# A nanobody against the Fe-S cluster assembly protein IscX

The nanobody covers a helical face of IscX, from Anaerolineae, together with a neighbouring loop. The helix offers a largely hydrophobic strip, while the loop offers backbone groups and an acidic side chain. All structures and outcomes here are model predictions, so experiments might show something different.

Target sequence: MSHQPDCEPLTWEGTHALALALHEAHPQVNLDEVSLEQLRQWVLALPCFVDDPALAHEGLLMAVLREWLEIVLEEAVSR

Starting nanobody: QVQLQESGGGLVQAGGSLRLSCAASGTIGRIGNAGWYRQAPGKERELVAGILSTGPGLYADSVKSRFTISRDNAKNTVYLQMNSLKPEDTAVYYCAAELKSDPYKFYWGQGTQVTVSS

Predicted starting complex, target first:
Amino acid sequence: MSHQPDCEPLTWEGTHALALALHEAHPQVNLDEVSLEQLRQWVLALPCFVDDPALAHEGLLMAVLREWLEIVLEEAVSR
Amino acid sequence: QVQLQESGGGLVQAGGSLRLSCAASGTIGRIGNAGWYRQAPGKERELVAGILSTGPGLYADSVKSRFTISRDNAKNTVYLQMNSLKPEDTAVYYCAAELKSDPYKFYWGQGTQVTVSS
Repeated sequence: MSHQPDCEPLTWEGTHALALALHEAHPQVNLDEVSLEQLRQWVLALPCFVDDPALAHEGLLMAVLREWLEIVLEEAVSR
Repeated sequence: QVQLQESGGGLVQAGGSLRLSCAASGTIGRIGNAGWYRQAPGKERELVAGILSTGPGLYADSVKSRFTISRDNAKNTVYLQMNSLKPEDTAVYYCAAELKSDPYKFYWGQGTQVTVSS
């Protein structure tokens, strides 16, 4: 199966979409243990990520991390 | 199982402030990721604010700039500072947290009532 399911291109500006993809890839993450450099590396490893690695600013990474935390905390409501 | 305890709720006039505390008792371990949630009568419980152990917070749009989540890791406590309160903030407020030793289980408090009168 060399062809994967279609996926939307992921870019730094799509912070919510990045967070969803990260959560799918790391469903048992402990966000307290994730540094911004680890987060950057995980974003760059996403199969659908197509943006320039050099554009990863701390502010963008913090926005992605906040979106990811929101996903985790909203899951707590539905459990 | 009641292992988190909220305090600081009460009755306050619109425009006023309250500070909620969420303390972990005894043997449950150190608080990791945490959130404050609220539930008004007839509504679903909703996330109000969240915080990582390293300090960054997030907020629902309805409370941005008015509420501040913070933590004191030495006291194993999470806070919600609520300023410029409005009647629509009236709800039971709950805290929930993961423990660092068990990051996939959320522990919930029993809730504290906040009532904002106009």

Numbering is sequential along each chain and follows no antibody scheme. At the outset, binder L52, P56, L58 and F106 lie along the target helix from M62 to A76, joined by framework residues Y37, L47 and W108. Binder N33, S53, P103 and Y104 meet the target loop from Q28 to D32. Each candidate is built on the current lead, initially the starting nanobody, and compared with it.

## S53->N and Y104->V

Q: What happens with S53->N in CDR2 and Y104->V in CDR3?

A: Predicted binding is greatly reduced, and the pair is dropped. In the lead, binder S53 hydrogen bonds with target D32, and binder Y104 with the backbone of target Q28. Valine's side chain cannot form such a bond, but the candidate has no reliable docked structure, and neither edit can be singled out.

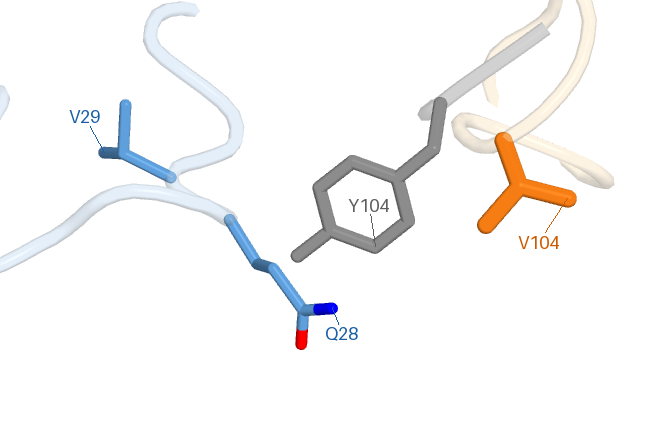
Y104->V is overlaid on the earlier design's pose near target Q28 and V29, with the old side chain gray, the new one orange and target residues blue. Here and below, any dashes link polar atoms that lie close in one sampled model; the text follows the consensus of the predictions, so the two can differ.

## S53->R

Q: How does S53->R in CDR2 fare?

A: It underperforms in silico and is not kept. Arginine forms a salt bridge with target D32, but the serine's hydrogen bonds, including a backbone one, disappear. An exposed charge pair may be a poor substitute for close, well-aligned hydrogen bonds.

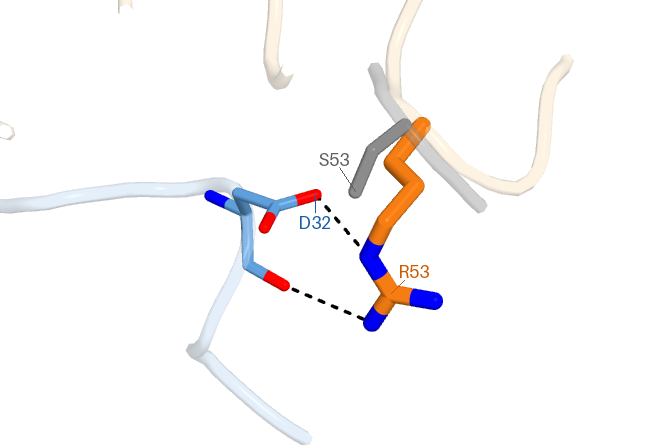
S53->R is shown beside target D32.

## G50->V

Q: What does G50->V in CDR2 do?

A: It is predicted to be severely damaging, so glycine stays. Binder G50 only grazes target L69 and L73, and with valine the model cannot place the binder with confidence. The helix probably passes too close to admit a branched side chain, even a hydrophobic one.

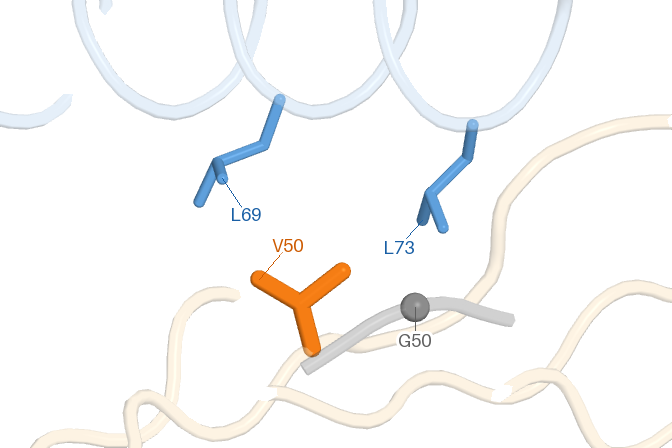
G50->V is shown with target L69 and L73.

## G35->I

Q: What follows from G35->I in CDR1?

A: The candidate is a far poorer predicted binder and is set aside. Binder G35 lightly brushes target L73, and isoleucine leaves no dependable binding arrangement. This glycine may likewise provide clearance for the helix.

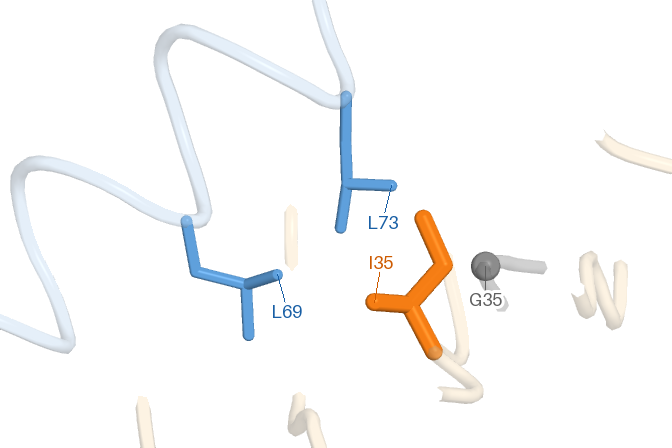
G35->I is shown with target L69 and L73.

## Y104->Q

Q: How does Y104->Q in CDR3 compare?

A: Predicted binding is improved, and this candidate becomes the current lead. Like tyrosine, glutamine rests against target Q28 and hydrogen bonds to its backbone, but it also bonds to the backbone of target V29. A flexible amide, able to donate and accept hydrogen bonds, seems well suited to this loop.

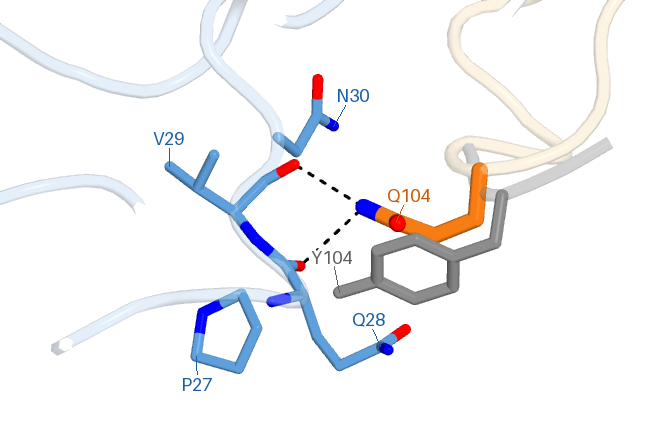
Y104->Q is shown beside target P27, Q28, V29 and N30.

## G50->L and P56->E

Q: What is the effect of G50->L with P56->E, both in CDR2?

A: The pair is far inferior by the score and is discarded. Leucine adds bulk where glycine skims target L69 and L73, while glutamate puts a charge where proline meets target M62. No trustworthy complex emerges. Crowding at binder position 50 could be enough, leaving the glutamate's effect unknown.

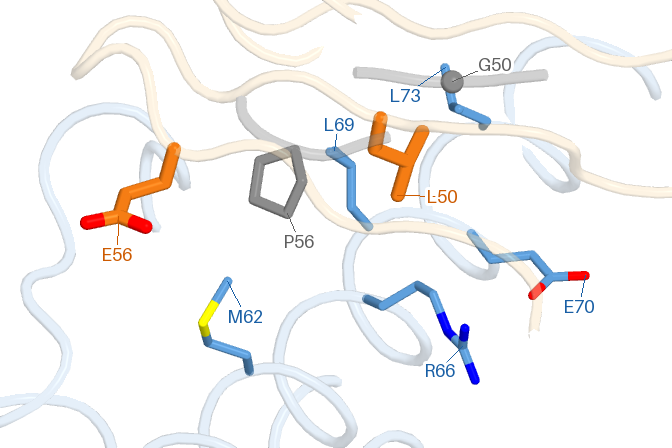
G50->L and P56->E are shown with target M62, R66, L69, E70 and L73.

## G50->E and I51->V

Q: What comes of G50->E and I51->V in CDR2?

A: This candidate underperforms heavily in silico, and the lead stands. Both original residues make only glancing contact with target L69 and L73, and the edited binder has no convincing placement. A carboxylate beside two leucines is a likelier problem than a slightly shortened isoleucine, though the edits are not separated.

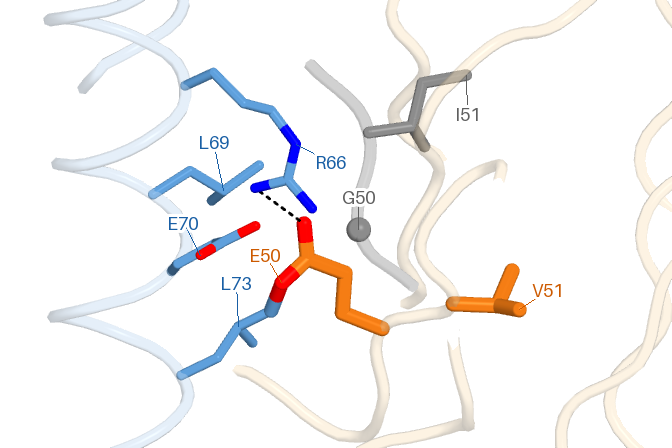
G50->E and I51->V are shown with target R66, L69, E70 and L73.

## N33->L, G50->H and L58->G

Q: How does N33->L in CDR1 combine with G50->H and L58->G in CDR2?

A: Predicted binding is sharply reduced, and none of the edits is retained. In the lead, binder N33 touches target L69, and binder L58 lies against target L69 and E70. The candidate removes that leucine side chain and puts a ring in the tight space at position 50. Its docking is too uncertain to apportion the loss.

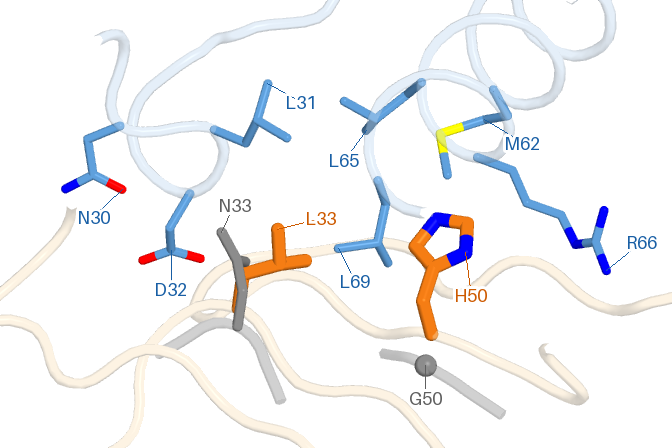
N33->L and G50->H are shown with target residues including D32, L65, R66 and L69.

## L52->F and F106->M

Q: What results from L52->F in CDR2 and F106->M in CDR3?

A: Together they are predicted to be very damaging, and both are dropped. Phenylalanine at binder position 52 keeps target L65 and L69 but trades L31 for R66. Methionine at 106 retains target A76 while losing V72 and L73, and binder P56 parts from target M62. Thinner hydrophobic contact at both ends of the strip may explain the result.

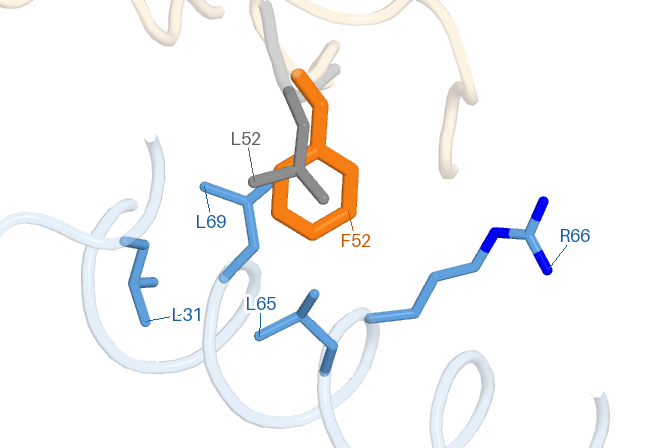
L52->F is shown with target L31, L65, R66 and L69.

## K100->S and Q104->M

Q: How do K100->S and Q104->M in CDR3 perform?

A: They make a poorer predicted binder, so the lead is retained. Binder K100 forms a salt bridge with target D32, which serine does not replace. Methionine still touches target Q28 but loses glutamine's hydrogen bonds to the Q28 and V29 backbone. Either polar loss could matter.

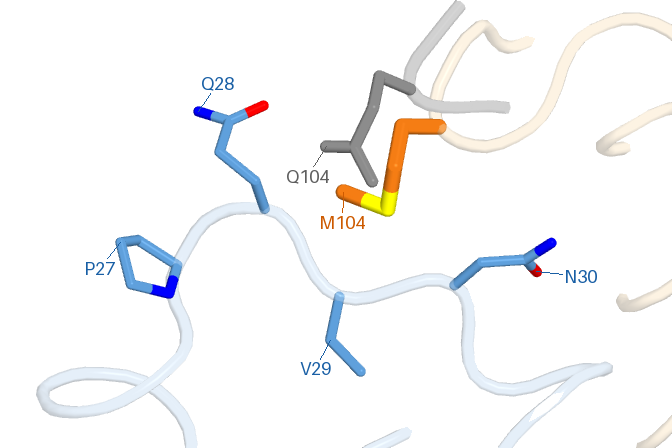
Q104->M is shown beside target P27, Q28, V29 and N30.

## L58->T

Q: What does L58->T in CDR2 change?

A: Predicted binding is essentially unchanged, and leucine stays. Leucine sits against target L69 and E70, whereas the shorter threonine only skims these and R66. Close hydrophobic contact here appears dispensable in this lead.

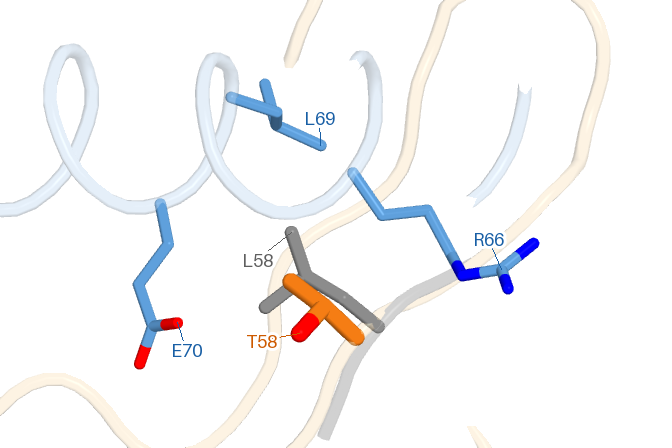
L58->T is shown with target R66, L69 and E70.

## R30->S and N33->I

Q: What happens with R30->S and N33->I in CDR1?

A: The candidate outperforms the current lead in silico and replaces it. Asparagine at binder position 33 touches only target L69, while isoleucine reaches D32, L69 and L73. Neither residue at binder position 30 holds a lasting contact. A hydrophobic side chain filling space between loop and helix is a plausible cause, although the edits are not tested apart.

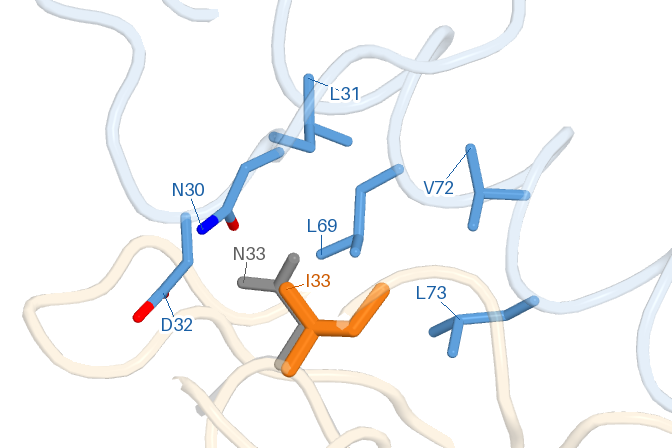
N33->I is shown with target N30, L31, D32, L69, V72 and L73.

## G50->F and S53->Y

Q: How do G50->F and S53->Y in CDR2 fare?

A: Predicted binding is drastically reduced, and the pair is rejected. Large rings replace the glycine facing target L69 and L73 and the serine bonded to target D32. The model settles on no credible complex, which is consistent with crowding at either site.

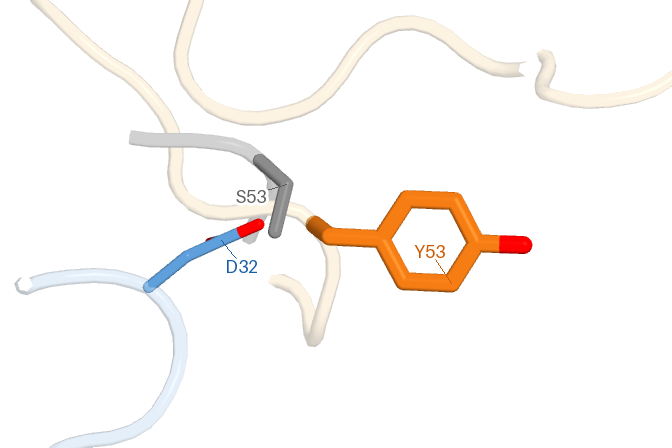
S53->Y is shown beside target D32.

## I33->V, G50->N and F106->M

Q: What follows from I33->V in CDR1, G50->N in CDR2 and F106->M in CDR3?

A: The result is a much poorer predicted binder, and the lead holds. The edits shorten the side chain touching target D32, L69 and L73, add an amide facing L69 and L73, and remove the ring against V72, L73 and A76. With the docking unresolved, position 50 is a suspect, but the other edits may contribute.

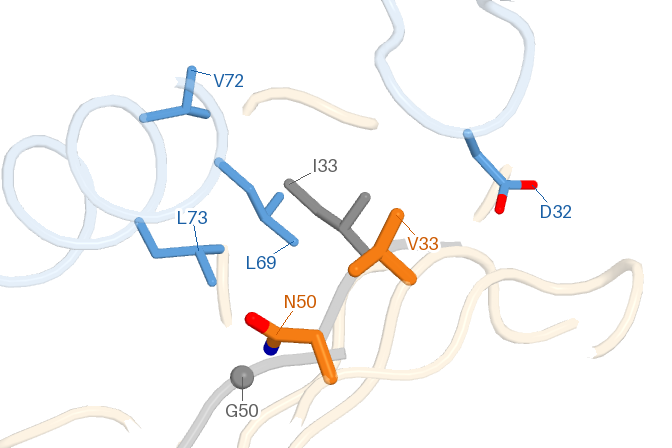
I33->V and G50->N are shown with target D32, L69, V72 and L73.

## G29->S, P56->V and F106->W

Q: What is the effect of G29->S in CDR1, P56->V in CDR2 and F106->W in CDR3?

A: The trio is predicted to be advantageous and becomes the current lead. Binder position 29 still has no persistent contact, valine keeps proline's contacts with target M62 and R66, and tryptophan holds target L73 and A76 but loses V72.

Elsewhere, binder G57 gains a backbone hydrogen bond with target R66, and binder L58 reaches target L73. Binder I33 exchanges target L69 for L31, which binder L52 releases. The gain may reflect a small resettling of the interface and cannot be assigned to one edit.

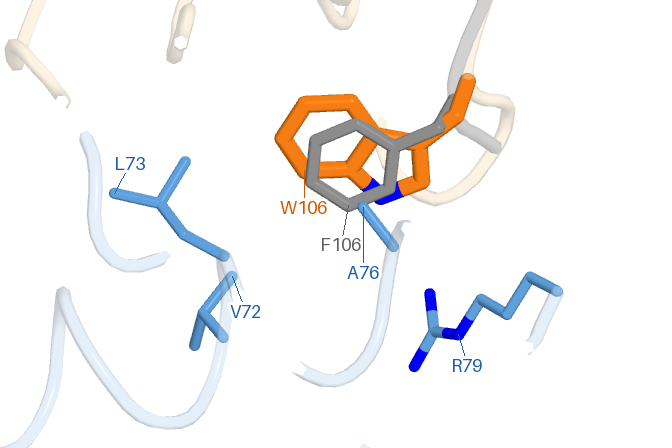
F106->W is shown with target V72, L73, A76 and R79.

## G57->A

Q: How does G57->A in CDR2 compare?

A: It is predicted to be tolerated, with no clear gain, so glycine remains. The backbone hydrogen bond with target R66 survives, as is reasonable for a bond that needs no binder side chain.

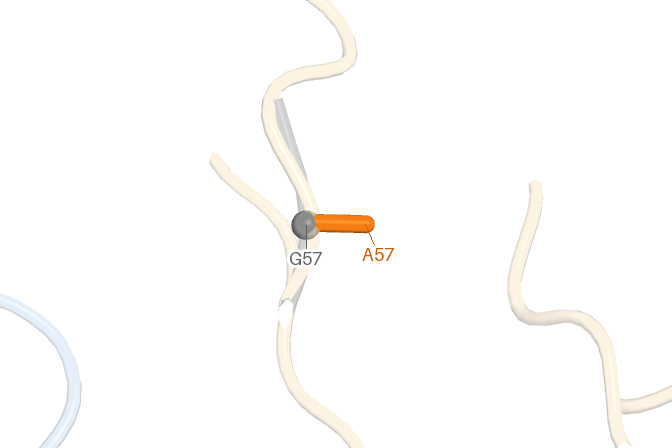
G57->A is shown, with no target residue near enough to be drawn.

## S53->R on the current lead

Q: What does S53->R in CDR2 do in this setting?

A: Predicted binding is about unchanged, and serine stays. Arginine loses serine's side-chain hydrogen bond with target D32 but this time preserves the backbone one. Binder I33 swaps its packing against D32 for a backbone hydrogen bond, and binder L52 regains target L31. These contacts may explain why an edit that was costly earlier is neutral here.

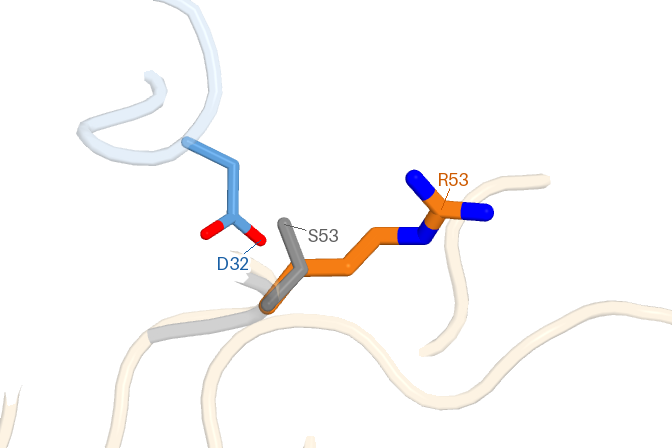
S53->R is shown beside target D32.

## The resulting design

The best design overall carries G29->S, R30->S, N33->I, P56->V, Y104->Q and F106->W. It is a far better predicted binder than the starting nanobody, and its interface is modelled with confidence.

Final nanobody: QVQLQESGGGLVQAGGSLRLSCAASGTISSIGIAGWYRQAPGKERELVAGILSTGVGLYADSVKSRFTISRDNAKNTVYLQMNSLKPEDTAVYYCAAELKSDPQKWYWGQGTQVTVSS

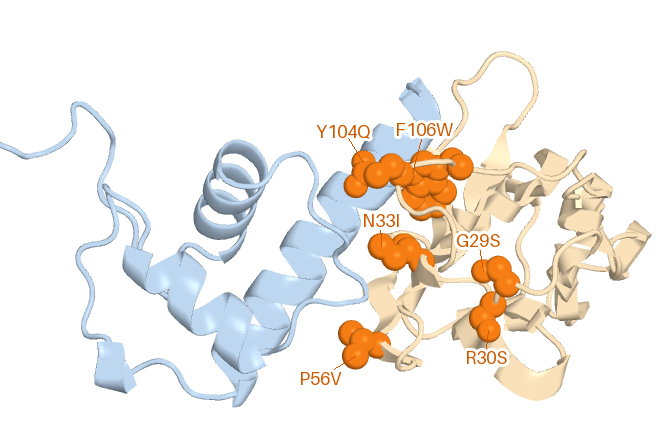
The whole complex is shown with the target pale blue, the binder pale orange and side chains that differ from the start as orange spheres.

## What this target wants from a binder

Along the target helix, the predictions favor hydrophobic coverage. Binder V56 and L52 cover target M62, L65 and L69, while binder Y37, L47, W106 and W108 surround target L73, A76 and V77, with Y37 also bonding to the L73 backbone. Binder positions 57 and 58 are more forgiving, accepting alanine and threonine respectively.

At the target loop, the predictions favor hydrogen bonds: glutamine at binder position 104 for the Q28 and V29 backbone, and serine at 53 for D32. Isoleucine at binder position 33, beside target L31 and D32, and tryptophan at 106 both belong to improved candidates, though neither is tested alone.

The predictions argue most strongly against bulk at binder G35 and G50, which face the helix leucines. Every candidate replacing either glycine is a far poorer predicted binder, although only G35->I and G50->V are tested singly. Methionine at binder positions 104 or 106 appears only in losing combinations, and arginine at 53 brings no predicted advantage over serine, even when it forms a salt bridge.